# Mutational analysis of a minibinder against a pentapeptide repeat protein

The target is a pentapeptide repeat-containing protein from *Corynebacterium diphtheriae*.

Target sequence: MMTSMTREEVEKIVAKARAENKTPNLRGADLRFADLCGVDLCGADLQAADFQGANLRDADFQGADLRGANLRFANLWDANLWDANLWGASLRFPSLWGADLRGCKWDGPLEDLKPQGGDVTLDEKDRANHVRG

Starting binder: NSEEERRRQRRRERRLLEGFEHDYHQLVDIVAAGEEDLDAIEHFIENLIKEVEKAIAKAKDEENRRKFIEVLRKLKILLAVVRRKKQ

Here is the predicted structure of the unmutated complex.
Amino acid sequence: MMTSMTREEVEKIVAKARAENKTPNLRGADLRFADLCGVDLCGADLQAADFQGANLRDADFQGADLRGANLRFANLWDANLWDANLWGASLRFPSLWGADLRGCKWDGPLEDLKPQGGDVTLDEKDRANHVRG
Amino acid sequence: NSEEERRRQRRRERRLLEGFEHDYHQLVDIVAAGEEDLDAIEHFIENLIKEVEKAIAKAKDEENRRKFIEVLRKLKILLAVVRRKKQ
């Protein structure tokens, strides 16, 4: 099971789910090194998905469930992570330049979100909510 | 209008450049530390090079284009270093 999904496969799953008024299901998907620049994954179930090394520049993850996802070495430049759930996600060395993390749920050290470029947007209220969660 | 659009484009290019330079400096530190997954690092640099090449092709401001080219040169050197370490 080492074959990474292609962008076309991802977009097909998303389109089908949305046509059926269902949450796109990409749980556990192998997306390592995929070129997903600008992909629309808004509201998708991406729990435990493996994005290691993926190009996610400009991707839309608004409201997506990324719990346990592997984002190590992913490029998340200008990605929209508004309201995304990053609980348990691995973010070691993601490129977060320009990413929007407002409202996201994050259970790791806040320094893992900031040292990547200092150009990420965080909401202090969501930090407090993170502690409760 | 057209002047405002040119100013907006220059700002966008400068933001891209800052991001490229930030990523480059982080990658230099990671490679120097010598304890990371070299295959993942190589792939990240290759993709970053592709993004810089796109920025060069689209750049409207000549000074920004020159700076993109300089970052590209640095990234290619770093990629060669990573590839040598893998051998």

None of these binders has been made or assayed; all structures and effects on binding are computed predictions.

## Step 1: L16D

Binder L16, in helix 1, rests against target W77. L16D ranks better than the starting design and becomes the baseline, on which mutations are made until another variant replaces it. The aspartate stays against W77 and adds a salt bridge to target R57, a charge pairing that probably explains the gain.

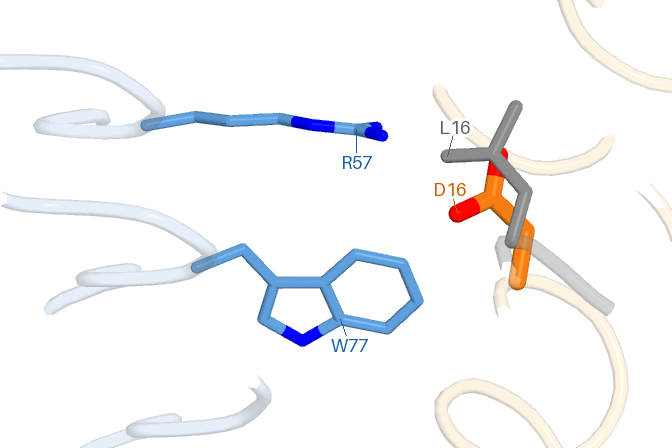
L16D near target R57 and W77, with the old side chain in gray, the new one in orange and target residues in blue. Throughout, dashed lines are the polar contacts of just the one model drawn; the text counts only contacts that most of the models share.

## Step 2: L27W

L27W enlarges a helix 1 residue that only grazes target F93. The mutation is computed to be unfavorable and is dropped. No reliable binding pose emerges, so crowding by the bulky indole is only a guess.

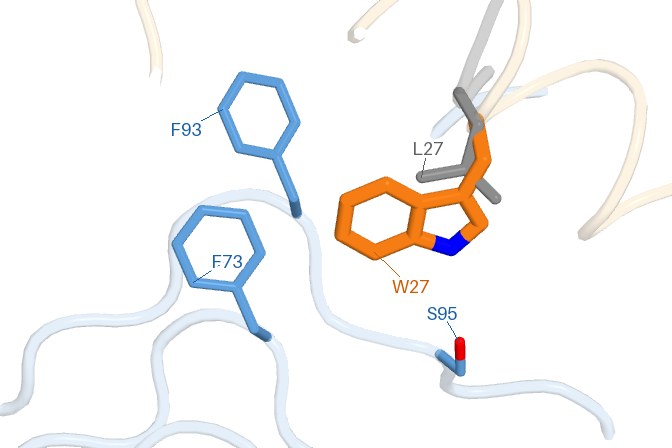
L27W with target F73, F93 and S95.

## Step 3: E18R/F20Y/F44L

In helix 1, E18 lies against target W97 and F20 against target W77; in helix 2, F44 meets target F73 and S95. E18R/F20Y/F44L is predicted to improve binding greatly and becomes the baseline.

R18 and Y20 keep the tryptophan contacts, and the tyrosine gains a hydrogen bond to target R57, while binder D16 loses its salt bridge there. L44 sits against target F73 and N75. The added hydroxyl, a cation beside an aromatic ring, or a better fit of leucine could each contribute, but their effects cannot be separated.

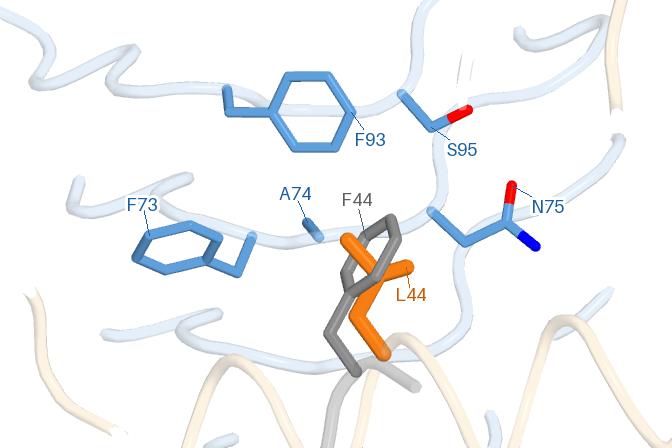
F44L among target F73, N75, F93 and S95.

## Step 4: H22N/E36V/N47L

Binder H22 touches target W97 and hydrogen-bonds to the backbone of target Q116. E36, in the loop between the helices, forms salt bridges with target R72 and R92, while N47 in helix 2 meets target N55 and hydrogen-bonds to target N75. H22N/E36V/N47L ranks far worse and is discarded. Its placement is uncertain, though replacing two polar partners with hydrocarbon is a plausible cost.

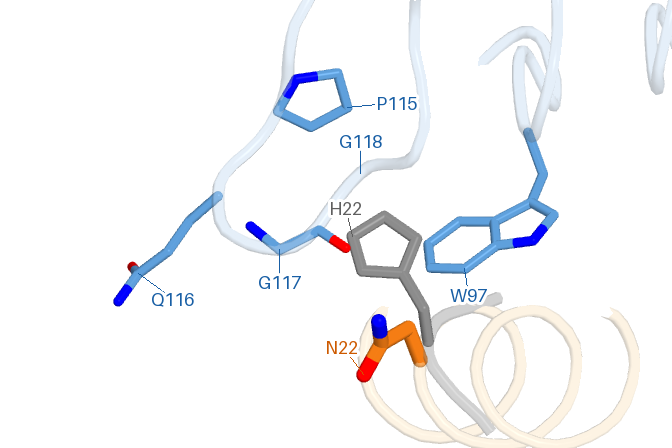
H22N, laid onto the earlier design's pose, near target W97, P115 and Q116.

## Step 5: R10D/D37P/D39E

Binder R10, in helix 1, has no lasting contact. Loop residue D37 hydrogen-bonds to target Q52, and D39 in helix 2 scarcely reaches target F33. R10D/D37P/D39E is computed to be favorable and is carried forward.

D10 remains unengaged, P37 nestles against target Q52 and F73, and the longer E39 rests on F33. In the binder loop, E35 takes over the salt bridge to target R92, while E36 trades its salt bridges for a backbone hydrogen bond to target R72. Proline may stiffen a useful loop shape, although no mutation is isolated here.

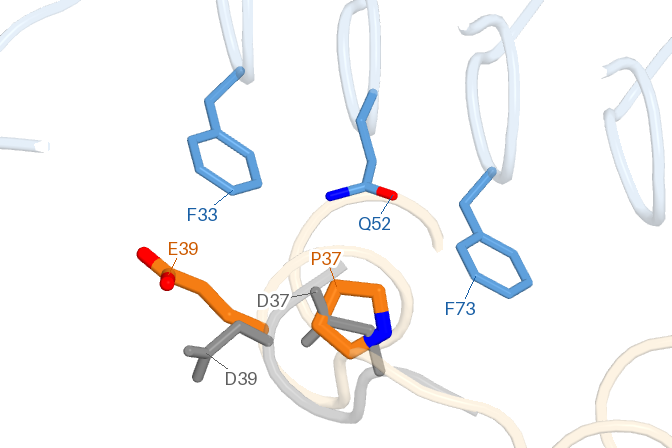
D37P/D39E with target F33, Q52 and F73.

## Step 6: D23T/E39Q/L48Y

Binder D23, in helix 1, hydrogen-bonds to target W77 and S95. In helix 2, E39 rests on target F33, and L48 brushes target N75, W77 and S95. D23T/E39Q/L48Y is predicted to impair binding severely, so the baseline stands.

Y48 meets N75 and hydrogen-bonds to S95, but T23 and Q39 disengage, and binder P37 loses its packing. These losses apparently outweigh anything the tyrosine offers.

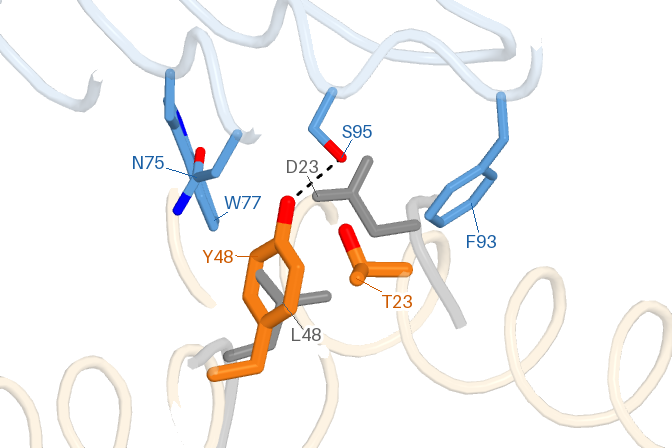
D23T/L48Y near target N75, W77, F93 and S95.

## Step 7: D16P/R18K/L44Q

D16P/R18K/L44Q alters residues that touch, respectively, target W77, target W97, and target F73 and N75. The variant ranks far worse and is set aside. It has no dependable pose, but proline could disrupt helix 1, and glutamine would put a polar amide against the F73 ring.

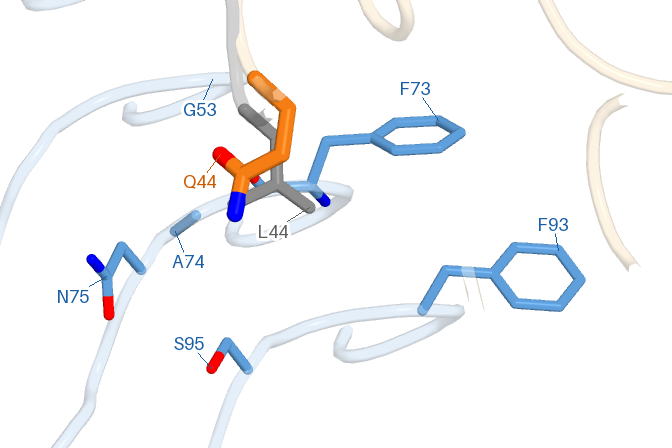
L44Q with target F73, N75, F93 and S95.

## Step 8: R15N/R18M/E39L

Binder R15, in helix 1, forms salt bridges with target D78 and D119. Both it and R18 lie against target W97, while E39 meets target F33. R15N/R18M/E39L is computed to be strongly unfavorable and is not retained.

The replacements keep their aromatic neighbors, but N15 makes no salt bridge, and binder E35 parts from target R92. Lost charge pairing is a likely contributor.

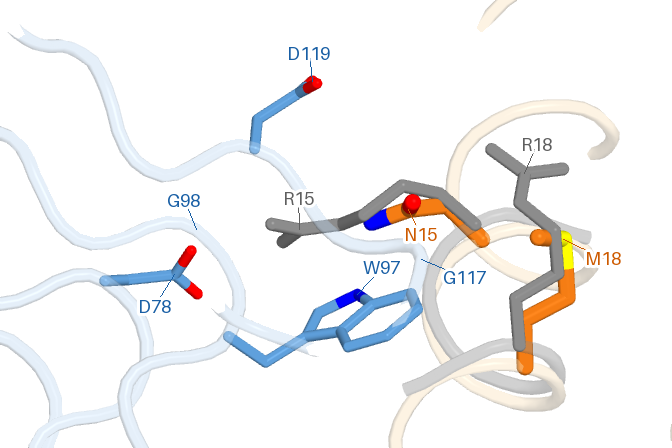
R15N/R18M near target D78, W97 and D119.

## Step 9: H22E

H22E replaces the helix 1 histidine lying against target W97. It is predicted to impair binding sharply and is rejected. Glutamate still touches W97, and binder P37 leaves target Q52, which hardly explains so large an effect. An imidazole may simply suit the indole better than a negative carboxylate does.

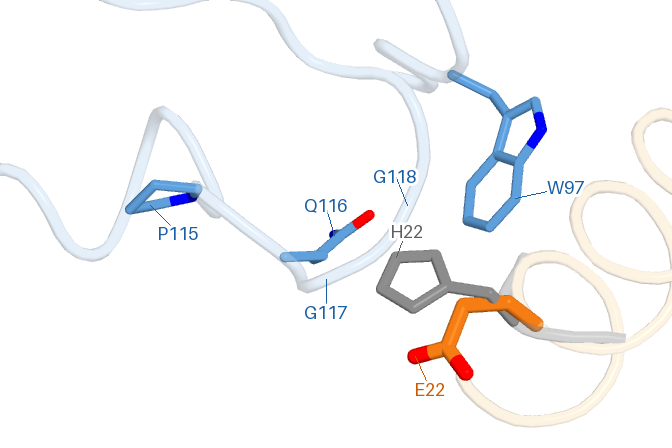
H22E beside target W97, P115 and Q116.

## Step 10: Q26M

Binder Q26, in helix 1, leans on target F93. With Q26M the design ranks far worse, and glutamine stays. Methionine preserves the contact, but the binder loop loses the E35 salt bridge to target R92, the E36 backbone bond to target R72 and the P37 contact with target Q52. E36 instead makes a salt bridge to R72 and touches target F73. This shift may be the cost, though its link to position 26 is unclear.

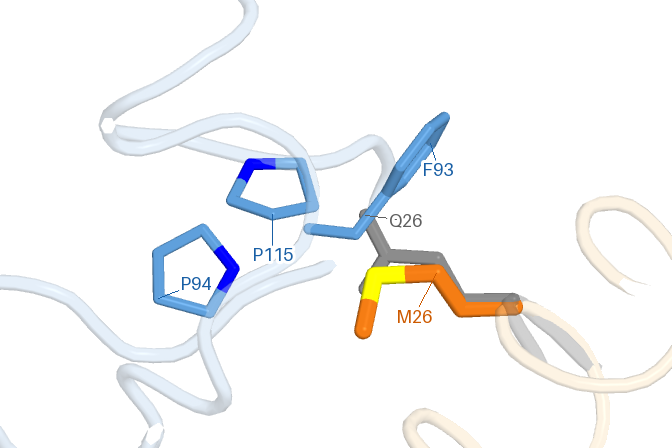
Q26M with target F93, P94 and P115.

## Step 11: R15M

R15M changes only the arginine that pairs with target D78 and D119 and touches target W97. The mutation is computed to be highly unfavorable, leaving the baseline unchanged. Methionine retains a backbone hydrogen bond to W97 and lies against D119, but cannot form salt bridges. As with R15N, the missing positive charge seems to matter, although the loop contacts also shift.

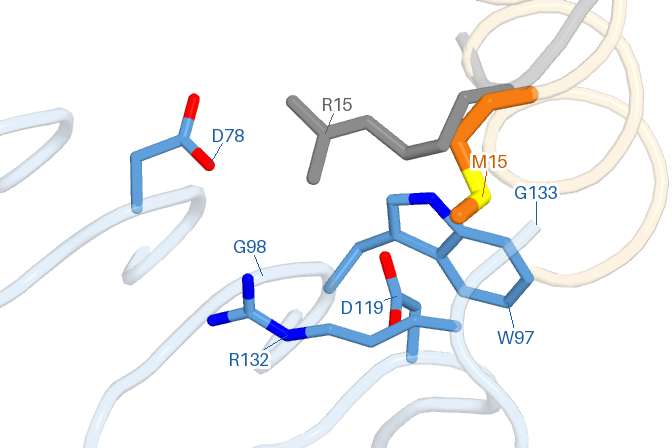
R15M near target D78, W97 and D119.

## Step 12: E35K

E35K reverses the charge of the loop residue paired with target R92. It ranks far worse and is dropped. Lysine finds no stable partner, and the neighboring loop contacts rearrange. The lost salt bridge, perhaps compounded by repulsion from R92, is the likely cause.

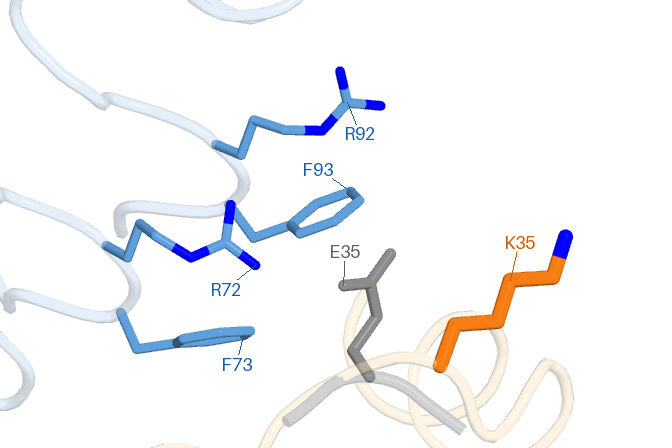
E35K with target R72, F73, R92 and F93.

## Step 13: E39N

E39N shortens and neutralizes the helix 2 side chain resting on target F33. The change is predicted to impair binding greatly and is not kept. N39 loses steady contact, and binder P37 separates from target Q52 and F73. Reach may matter, but length alone seems insufficient, since glutamine also disengages in step 6.

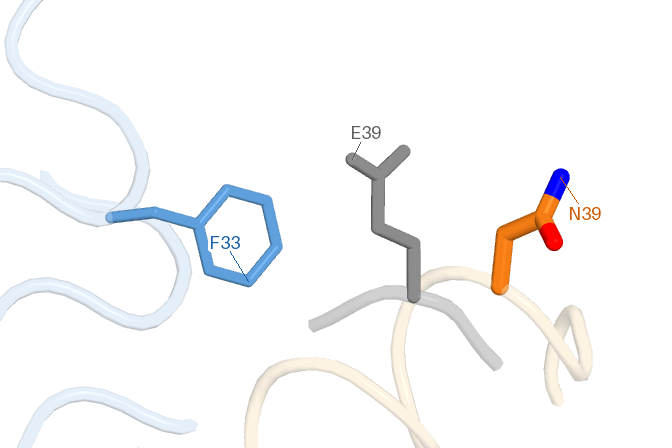
E39N beside target F33.

## Step 14: A40Q

Binder A40, in helix 2, sits against target Q52 and F73. A40Q ranks far worse, so alanine remains. Glutamine hydrogen-bonds to Q52 and still touches F73, but binder P37 loses both partners. The larger side chain probably displaces the loop.

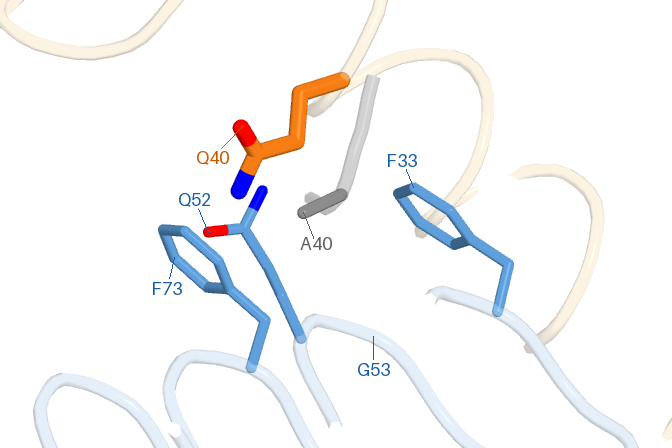
A40Q among target F33, Q52, G53 and F73.

## Step 15: E51G

E51G removes a helix 2 side chain that lies along target R57 and forms a salt bridge with it. The mutation is predicted to improve binding and enters the baseline. Glycine hardly reaches R57, while binder L48 now settles against target W77. Removing bulk may permit closer hydrophobic packing worth more than the salt bridge.

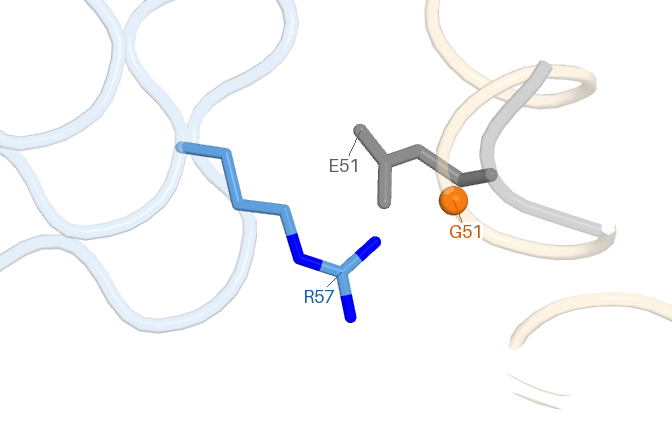
E51G next to target R57.

## Step 16: G19L/H43W/N47Q

G19, in helix 1, skims target W77 and W97. In helix 2, H43 lies on target F33 and G53, and N47 on target N55. G19L/H43W/N47Q is computed to be very unfavorable and is discarded. No trustworthy pose results; because every mutation adds bulk, crowding is plausible.

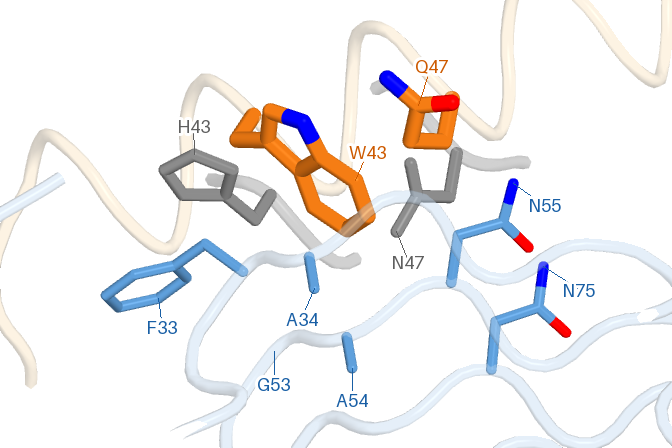
H43W/N47Q with target F33, G53, N55 and N75.

## Step 17: Y20K/E36K/L44V

Binder Y20 touches target W77 and hydrogen-bonds to target R57, E36 has a backbone hydrogen bond with target R72, and L44 meets target F73 and N75. Y20K/E36K/L44V ranks far worse and is rejected. The complex cannot be modelled with confidence, but the lysines might repel those arginines, and valine might underfill the space leucine occupies.

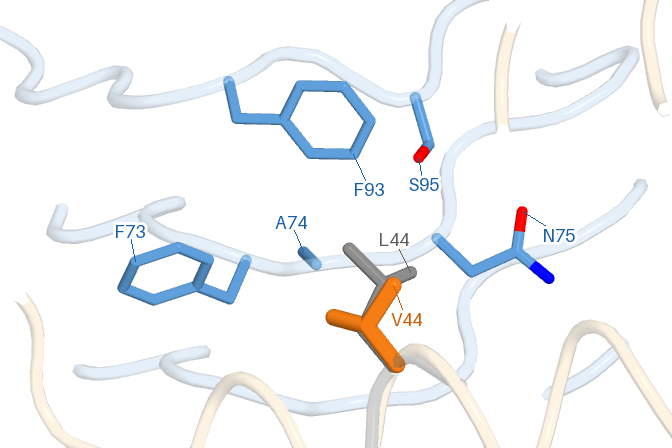
L44V, laid onto the earlier design's pose, near target F73, N75 and F93.

## The resulting design and what the predictions favor

The best design carries R10D/L16D/E18R/F20Y/D37P/D39E/F44L/E51G. It ranks far better than the start, and its interface is predicted with confidence.

Final binder: NSEEERRRQDRRERRDLRGYEHDYHQLVDIVAAGEEPLEAIEHLIENLIKGVEKAIAKAKDEENRRKFIEVLRKLKILLAVVRRKKQ

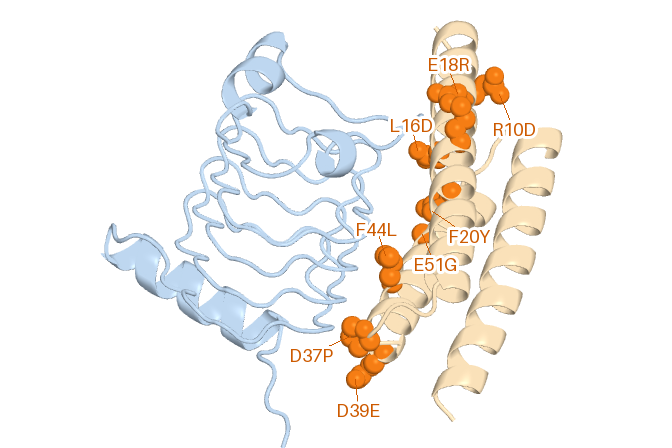
The final complex, with the target in pale blue, the binder in pale orange and side chains that differ from the start as orange spheres.

The predictions favor a binder that covers the target's exposed aromatic rings and complements nearby charges. In helix 1, single mutations support a positive R15 facing target D78 and D119, histidine at 22 against target W97, and glutamine at 26. D16 is preferred over leucine beside target W77. R18 on W97, and the hydrogen-bonding Y20 and D23 around W77, are supported only by combined mutations.

In the loop, the favored arrangement has an acidic E35 facing target R92, an E36 backbone bond to target R72, and P37 against target Q52 and F73. Helix 2 contributes E39 and H43 on target F33, a small A40 and aliphatic I41 and L44 on F73, and L48 on W77, with glycine preferred over glutamate at 51.

The predictions disfavor neutralizing position 15, an acid at 22, a positive charge at 35, asparagine at 39, and added bulk at 27 or 40. A new hydrogen bond or a preserved local contact offers little assurance when the loop loses its packing.